Mutating an antibody Fv against a Bradyrhizobium DUF6894 protein

Let's begin with an arginine. It sits on a strand of our target, a DUF6894 domain-containing protein from Bradyrhizobium, between a loop glycine and a leucine. Our binder is an antibody Fv that reaches across this stretch. Nobody has measured binding here: every structure and outcome comes from a computational prediction.

Here is the target: MQRYYFPMIHNGRLQPDGEGEMFGSADLASQYGASVARDIGGDPDYDRVSETVVLVFDGEGAEIARHVVQGD

And here is the starting design: VH: EVQLLESGGGLVQPGGSLRLSCAASGIDIDDNLSMYWVRQAPGKGLEWIGSIINIPGLRTYYADSAKGRFTISRDNSKNTLYLQMNSLRAEDTAVYYCARAPSEYITEFDLWGQGTLVTVSS VL: DIQMTQSPSSLSASVGDRVTITCQASESVSSYSLAWYQQKPGKAPKLLIYRADNLESGVPSRFSGSGSGTDFTLTISSLQPEDFATYYCQQFSLSSGIIFTFGGGTKVEIK

Predicted starting complex, target first:
């Protein structure tokens, strides 16, 4: 179990993640990050010309995954 | 009045080290601010050299030209950004600027310091 | 990495002329990541345009930005003596890290 962080960058604006979430593996944390990105892109209010990315960091500061939001 | 002021530049021999400071006033660098070092060799264009970004825990990013030799840090109690430069080379000769993005943004550098000159010469 | 090619590298123009500076990216970039800076000799750069076409507060309205994808333009509708400077475009990329790239600059000289 390790703590992972899921900050987002939306059109150049950083939304940090100070709390993070616990996962048993980097793969599980990455899957969670991907699900967050899908949820954002699936929101009918999501502006389809936006550029949004969900970043995944481990507790040591390494970026382990990156999920570009796809608008529906 | 919001201001960034670089210091610590000077003449240094190749292979040497130098630490630059960027003192902020009128703003708190502890808040959601991303800060940057950009350099400009004499007669040349601007080159981004590194960033420090407040994603919980400070994260640093470097241009290839700086990786392994330069380290960005900050001291919130002194409201100051640092650039530690090691293994300096002649091509590191430049004016070094610190800059910041508007609160919560990581792009458009809306505030720049005056710059400090680093000269690397035998 | 994304490369930014500015054109022209330098130009001379008269007061009152319309000046157009272009910046071309090696691959498509978000307009949200594109900015323009002015730098006068011996001074730090100054932000002019952010997110490709938004005028920074305090910048004269003769400056404007446009473009998307790979092609971006800075226009000065009526060049003034105080516009003698070098102009830089900048982009930031999220595709493989967090990378900033400036164009090579365009030096504007007044005849």
């Amino acid at each position: 179990m390790q703590r992972y962080y899921f900050p987002m960058i939306h059109n150049g604006r950083l939304q940090p993640d100070g709390e993070g979430e616990m996962f048993g593996s980097a793969d599980l944390a990455s899957q969670y990050g991907a699900s967050v990105a899908r949820d954002i892109g699936g929101d009918p209010d999501y502006d389809r010309v936006s550029e949004t990315v969900v970043l995944v960091f481990d507790g040591e500061g390494a970026e382990i995954a990156r999920h570009v939001v796809q608008g529906d | 009045e919001v201001q960034l002021l670089e210091s610590g530049g000077g003449l240094v021999q190749p292979g040497g080290s130098l630490r630059l400071s960027c003192a902020a006033s009128g703003i708190d660098i502890d808040d959601n601010l991303s800060m940057y070092w950009v350099r400009q060799a004499p007669g040349k264009g601007l080159e981004w050299i590194g960033s420090i970004i407040n994603i919980p825990g400070l994260r640093t990013y470097y241009a290839d030209s700086a990786k392994g030799r330069f380290t960005i840090s900050r001291d919130n109690s002194k409201n100051t950004l640092y650039l530690q430069m090691n293994s300096l080379r002649a091509e590191d000769t430049a004016v070094y600027y610190c800059a910041r993005a508007p609160s919560e943004y990581i792009t458009e550098f809306d505030l720049w310091g005056q710059g400090t000159l680093v000269t690397v010469s035998s | 990495d994304i490369q930014m090619t500015q054109s022209p590298s330098s130009l001379s123009a008269s007061v009152g002329d319309r000046v157009t500076i272009t910046c071309q990216a090696s691959e498509s970039v978000s307009s949200y990541s594109l900015a323009w800076y002015q730098q006068k000799p011996g001074k730090a750069p100054k932000l002019l345009i952010y997110r490709a076409d938004n005028l920074e507060s305090g910048v004269p309205s003769r400056f404007s930005g446009s473009g998307s994808g790979t092609d971006f333009t800075l226009t000065i509708s009526s060049l003034q003596p105080e516009d003698f400077a070098t102009y830089y475009c900048q982009q930031f990329s999220l595709s493989s890290g967090i990378i900033f790239t400036f164009g090579g600059g365009t030096k504007v000289e007044i005849k």

Numbering runs sequentially along each chain, without an antibody scheme. Binder residues are labelled VH or VL, and all others belong to the target.

At the start, CDR-H3 lies along Gly12, our Arg13 and Leu14, making backbone-to-backbone hydrogen bonds on either side of the arginine. CDR-H2 covers a hydrophobic patch around Pro7 and Phe57. CDR-L1 meets Asn11 and Glu51, while CDR-L3 reaches Ile9, Val53 and Arg66. Each mutant is made from the best design so far and compared with it, and only improvements carry forward.

1. VH Y105F with VH T107L is expected to weaken the complex. In CDR-H3, phenylalanine still rests against Arg13 but loses the tyrosine's hydrogen bond to it and the contact with Gly12. Leucine only grazes Gly12, where threonine sits snugly. Either mutation could be responsible.

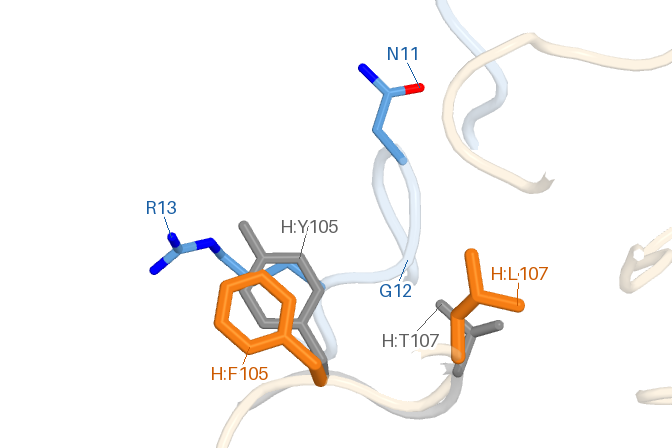
VH Y105F and T107L near Asn11, Gly12 and Arg13, with old side chains gray, new ones orange and target residues blue. The close-ups each come from a single predicted structure, whose polar contacts are dashed; the description keeps to bonds found in a majority of the models.

2. The predicted effect of VL S30N with VL F92N is reduced target engagement. The CDR-L1 asparagine keeps serine's Glu51 contact and adds a hydrogen bond to the Val49 backbone. The CDR-L3 asparagine gives up phenylalanine's faint contact with Ile9 and Gly12. Perhaps losing that hydrophobic bulk outweighs the new bond.

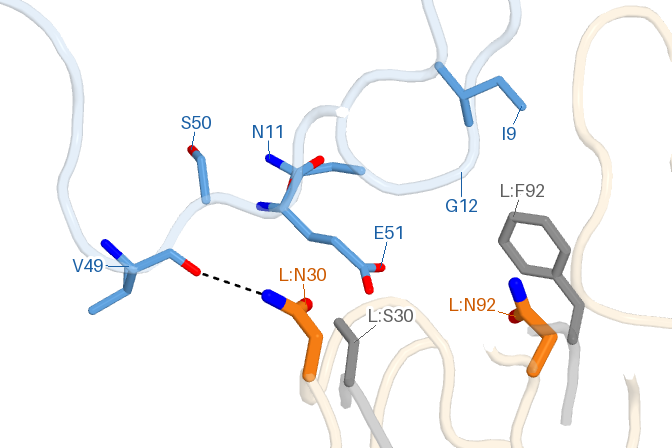
VL S30N and F92N with Ile9, Gly12, Val49 and Glu51.

3. Carrying VH Y105E, the binder is predicted to attach less firmly. Glutamate trades tyrosine's hydrogen bond to Arg13 for a salt bridge and loses touch with Gly12. Since this mutation comes alone, we can infer that the broad aromatic side chain suits this spot better than a complementary charge.

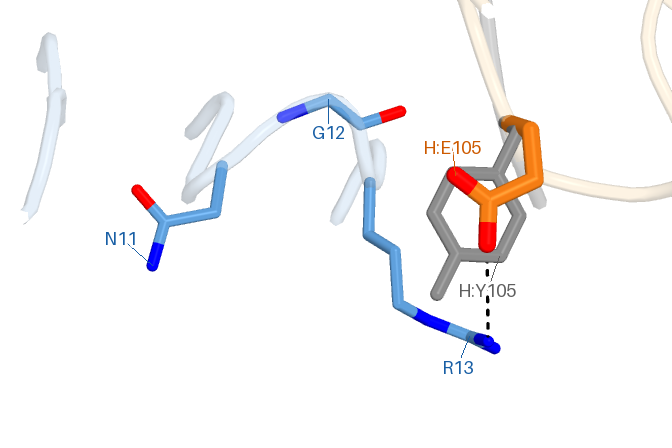
VH Y105E beside Asn11, Gly12 and Arg13.

4. Once VH I55L and VH P56V are made, the modelled binder grips more tightly, and we keep both. In CDR-H2, leucine retains isoleucine's contacts with Pro7, Leu14 and Phe57, reaches the target's own Leu55, and gains a backbone hydrogen bond with Asp17. Where proline lies along Pro16 to Gly18, valine meets Tyr5, Pro7 and Phe57. Together they seem to cover the hydrophobic patch more fully.

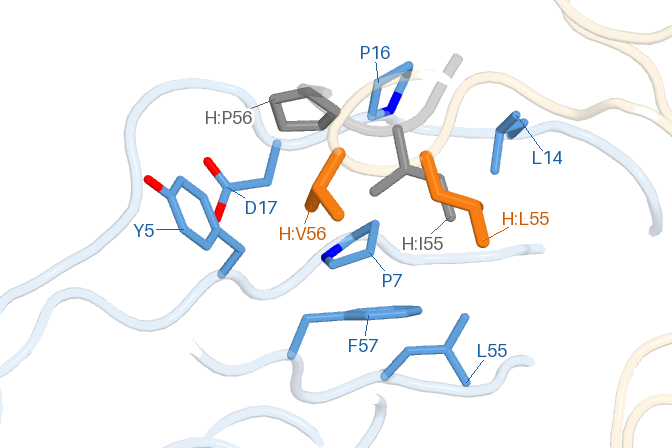
VH I55L and P56V among the target's Tyr5, Pro7, Asp17, Leu55 and Phe57.

5. In silico, VL S96V should leave affinity about the same, so serine stays. Either residue at this CDR-L3 position merely brushes Arg66, and the added hydrophobic surface apparently finds little to cover.

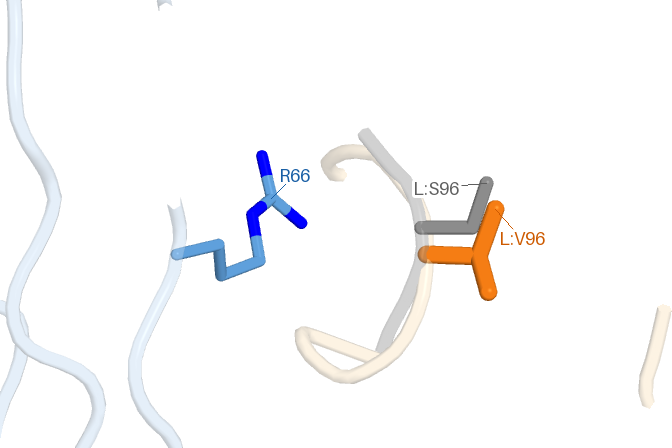
VL S96V beside Arg66.

6. VH V56P with VH Y105E is expected to loosen the complex. Proline keeps valine's partners, but the neighbouring VH Leu55 loses its backbone bond to Asp17. Glutamate again pairs with Arg13 and leaves Gly12. We have seen that mutation fare worse alone, so we can't assign the proline a cost.

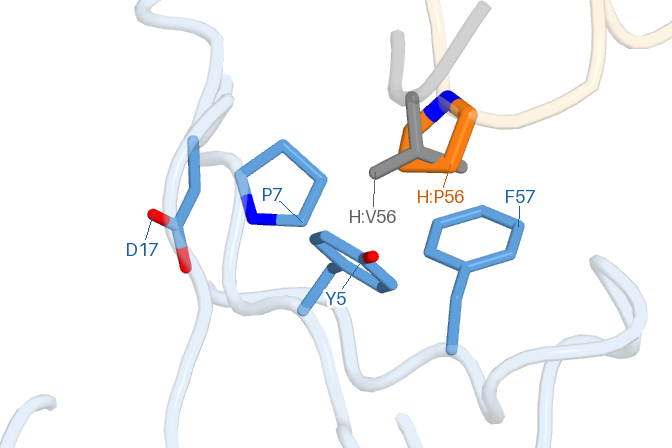
VH V56P with Tyr5, Pro7, Asp17 and Phe57.

7. For VH L55G with VH E104N, computed target engagement falls sharply. Glycine surrenders leucine's hydrophobic contacts and the Asp17 bond, leaving only a glancing touch on Leu14. Asparagine preserves the backbone bond to Leu14 but loses the salt bridge that VH Glu104 now makes with Arg13. Both losses plausibly contribute.

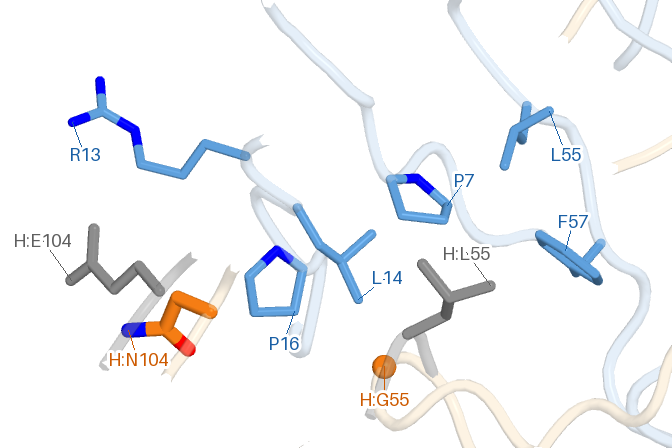
VH L55G and E104N with the target's Pro7, Arg13, Leu14, Leu55 and Phe57.

8. Carrying VH S103E and VL S30R, the binder is predicted to attach more firmly, and both carry forward. Arginine keeps serine's Glu51 contact and is long enough to hydrogen-bond to the backbone of Val49 and Ser50. VH position 103 has no stable contact before or after. Arginine is thus the likelier contributor, though the pair is never separated and CDR-H2 contacts also rearrange.

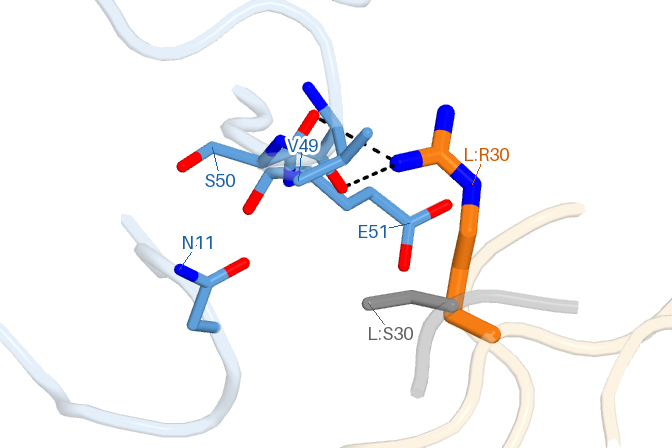
VL S30R near Val49, Ser50 and Glu51.

9. Once VH Y105K and VL G97M are made, the predicted grip is far looser. No reliable pose emerges, so we can reason only from the old contacts. Lysine would put positive charge where tyrosine lies against Arg13, and methionine might disturb the glycine backbone that bonds to Arg66.

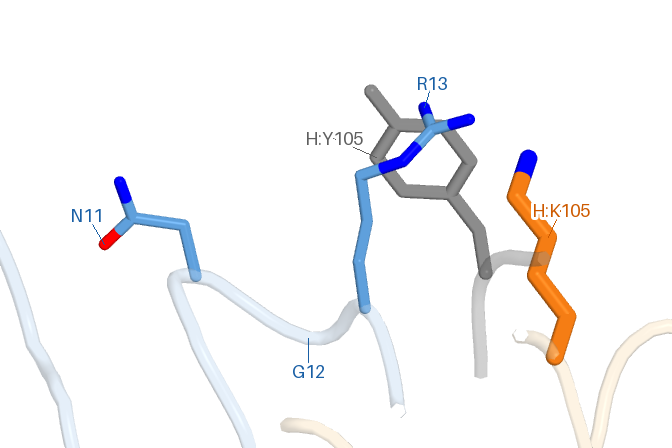
VH Y105K with Asn11, Gly12 and Arg13.

10. In silico, VH Y105Q with VH I106D should lower affinity greatly. Aspartate forms a salt bridge with Arg13, but isoleucine's contacts with Ile9, Gly12 and Leu14 vanish, along with its backbone bond to Gly12. The pose shifts, and glutamine lies against Arg13 and Leu14 instead of Gly12 and Arg13. A new charge pair seems a poor exchange for that hydrophobic fit.

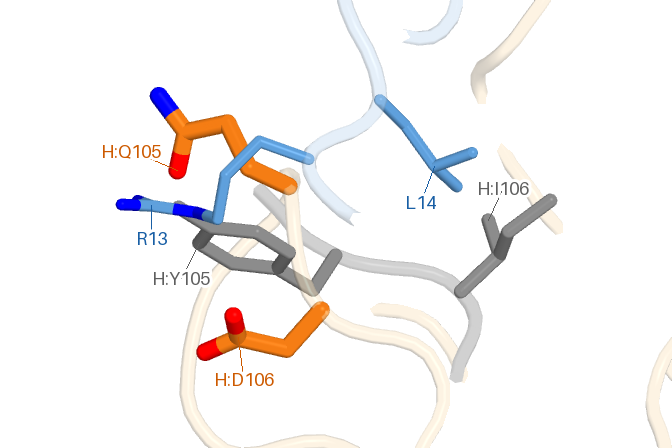
VH Y105Q and I106D near Arg13 and Leu14, with the old binder laid onto the new pose.

11. VH E104V with VH I106T is expected to weaken the complex severely. The binder can't be placed with confidence, so its new contacts are unknown. Valine cannot replace glutamate's salt bridge to Arg13, and threonine offers Ile9 and Leu14 less hydrophobic surface than isoleucine. Either may unsettle CDR-H3.

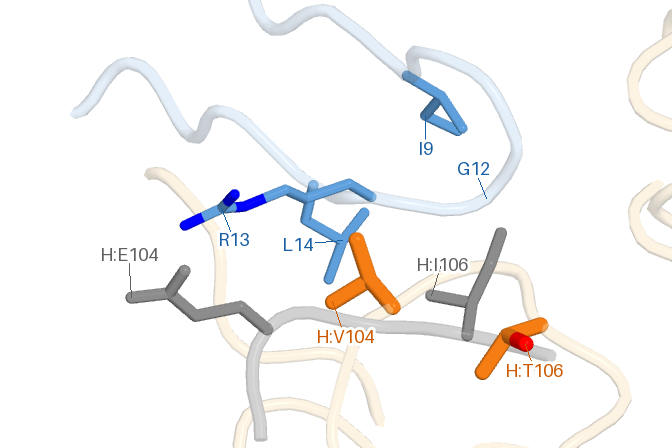
VH E104V and I106T laid onto the earlier design's pose, beside Ile9, Gly12, Arg13 and Leu14.

12. With VH E104G and VL Y32T, predicted target engagement is reduced. Glycine keeps the backbone bond to Leu14 but forfeits the Arg13 salt bridge. In CDR-L1, tyrosine spans Asn11, Gly12 and Glu51 and hydrogen-bonds to that glutamate, whereas the shorter threonine touches and bonds to Asn11 alone. Lost charge and lost reach may both matter.

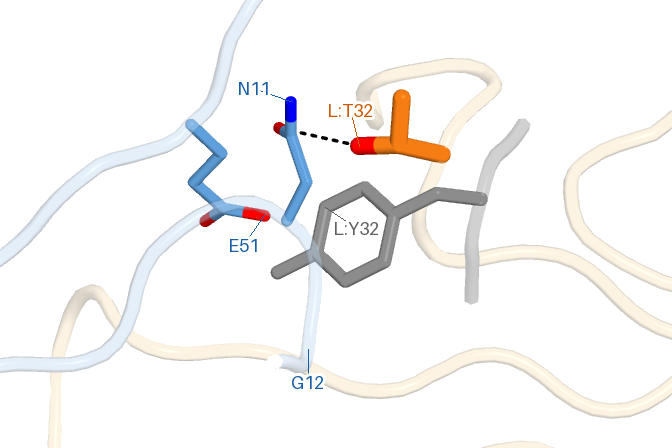
VL Y32T with Asn11, Gly12 and Glu51.

13. Carrying VH L55V and VL R30W, the modelled binder attaches less firmly. Valine keeps Pro7 and Phe57 and picks up Leu14, but loses Ile9, the target's Leu55 and the Asp17 bond. Tryptophan lies along Val49 to Glu51, exchanging arginine's bonds to the loop backbone for one to Glu51. The replacements apparently don't cover the losses.

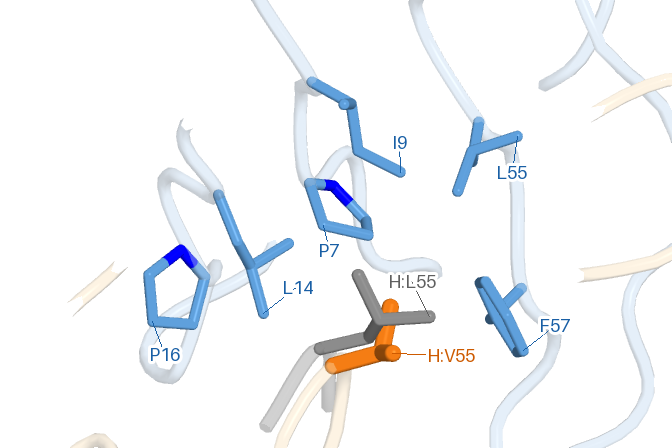
VH L55V among the target's Pro7, Ile9, Leu14, Leu55 and Phe57.

14. Once VL S96P is made, the binder is expected to grip more loosely. Yet serine's faint contact with Arg66 becomes a backbone hydrogen bond, so the contacts don't explain this result. Proline's rigid ring may strain the loop.

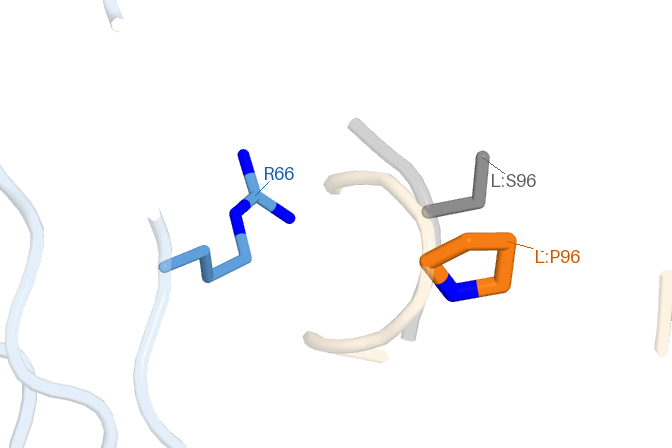
VL S96P beside Arg66.

15. In silico, VL F100W should raise affinity, and it joins the best design so far. Neither ring at this CDR-L3 position steadily touches the target, although VL Phe92 regains a contact with Gly12. The larger ring may support the loops from behind, but direct contacts give us no explanation.

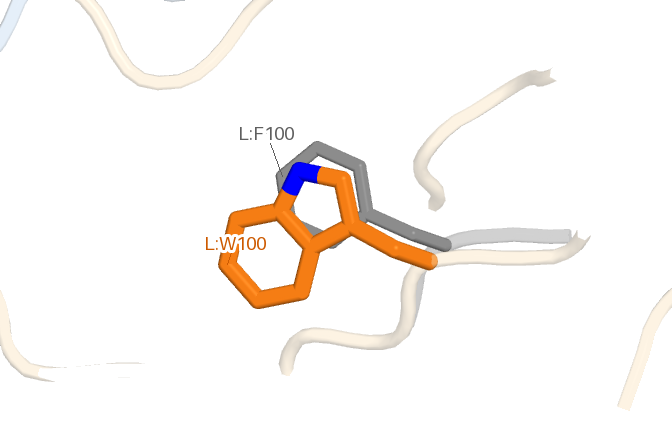
VL F100W, with no target residue close enough to be drawn.

16. VL R30Q with VL Y32W is expected to weaken the complex greatly. Glutamine stays against Glu51 but loses arginine's bonds to Val49 and Ser50. Tryptophan keeps tyrosine's contacts and adds Ile9, while VH Leu55 loses Ile9 and VL Gly97 loses its Arg66 bond. The cost could lie in the missing arginine, crowding by the larger ring, or both.

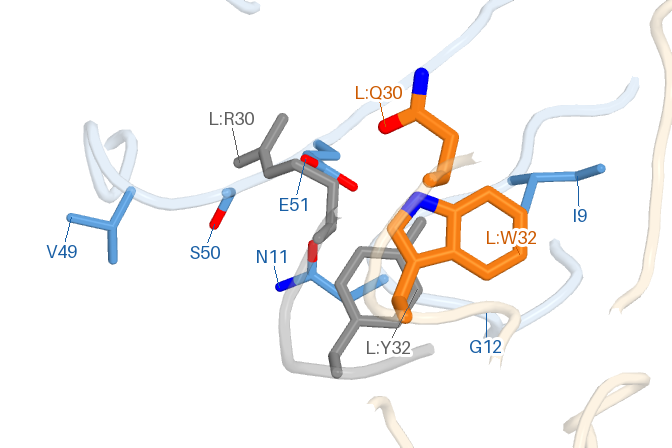
VL R30Q and Y32W with Ile9, Asn11, Val49, Ser50 and Glu51.

17. The computed effect of VH E104D with VL G97Q is poorer target engagement. Aspartate preserves glutamate's interactions with Arg13 and Leu14. Glutamine loses glycine's backbone bond to Arg66, though VL Ser95 picks one up. With contacts also shifting in CDR-H2, the cause is unclear: the shorter acid or the loss of glycine's flexibility might alter the fit.

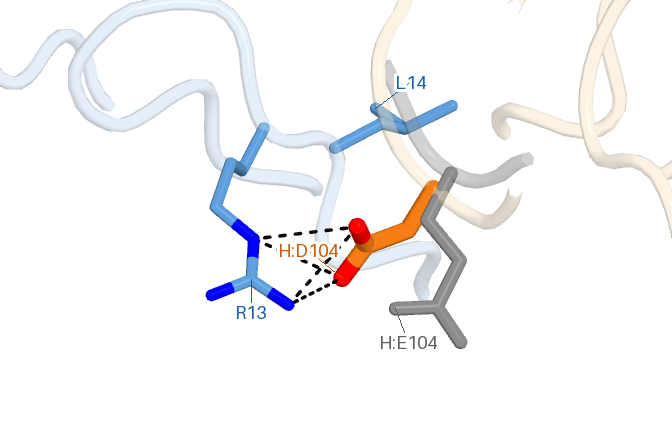
VH E104D beside Arg13 and Leu14.

18. Carrying VH R59M and VL F92L, the binder is predicted to attach more firmly, and we keep both. In CDR-H2, arginine's contact with Gly61 gives way to methionine against Phe57, plausibly extending the hydrophobic cover. Leucine drops phenylalanine's Gly12 contact, and we can't tell whether it helps or is simply tolerated.

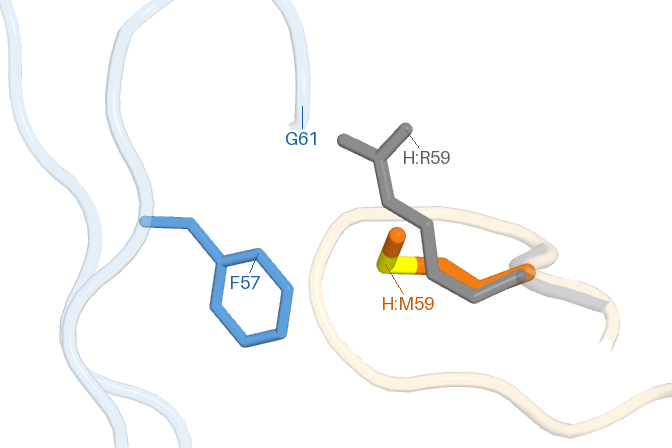
VH R59M with Phe57 and Gly61.

That last mutant is our best design overall, and it is predicted to bind far better than the start. It carries VH I55L, P56V, R59M and S103E, together with VL S30R, F92L and F100W.

Here is its sequence: VH: EVQLLESGGGLVQPGGSLRLSCAASGIDIDDNLSMYWVRQAPGKGLEWIGSIINLVGLMTYYADSAKGRFTISRDNSKNTLYLQMNSLRAEDTAVYYCARAPEEYITEFDLWGQGTLVTVSS VL: DIQMTQSPSSLSASVGDRVTITCQASESVRSYSLAWYQQKPGKAPKLLIYRADNLESGVPSRFSGSGSGTDFTLTISSLQPEDFATYYCQQLSLSSGIIWTFGGGTKVEIK

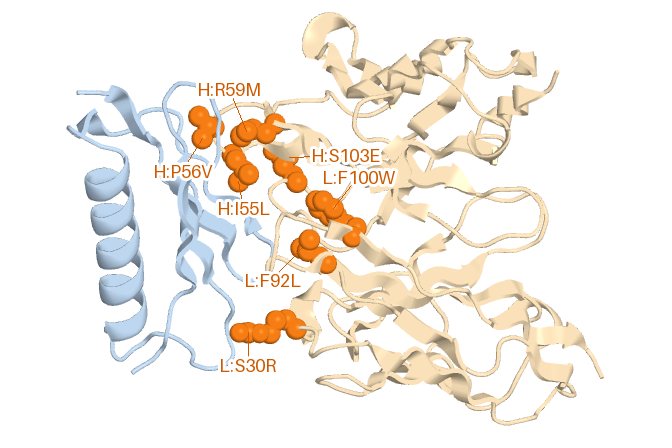
The whole final complex, with the target pale blue, the binder pale orange and side chains that differ from the start as orange spheres.

So what does this target want from a binder? Most mutations come in pairs, so our reading of single positions is largely inference. Along Gly12 to Leu14, the predictions favor a CDR-H3 held by backbone hydrogen bonds, with a distinct job for each side chain. VH Glu104 supplies the negative charge for Arg13, VH Tyr105 lays an aromatic ring against it, and VH Ile106 covers Ile9 and Leu14.

Over the patch around Pro7 and Phe57, they favor hydrophobic side chains with enough reach: VH Leu55, VH Val56 and VH Met59. At the loop from Val49 to Glu51, they favor long hydrogen-bond donors, VL Arg30 for the backbone and VL Tyr32 for the glutamate. VL Leu94, never varied here, and VL Gly97 offer their backbones to Arg66, while VL Trp100 seems to help indirectly.

The predictions lean against shrinking VH Leu55, removing the charge of VH Glu104, replacing VH Tyr105 or making VH Ile106 polar. Designs with proline at VL position 96, or with replacements for VL Arg30, VL Tyr32 or VL Gly97, also fare worse. And a new salt bridge to Arg13 is not enough on its own: the predictions favor meeting that arginine's charge from VH position 104 while keeping the packing around it intact.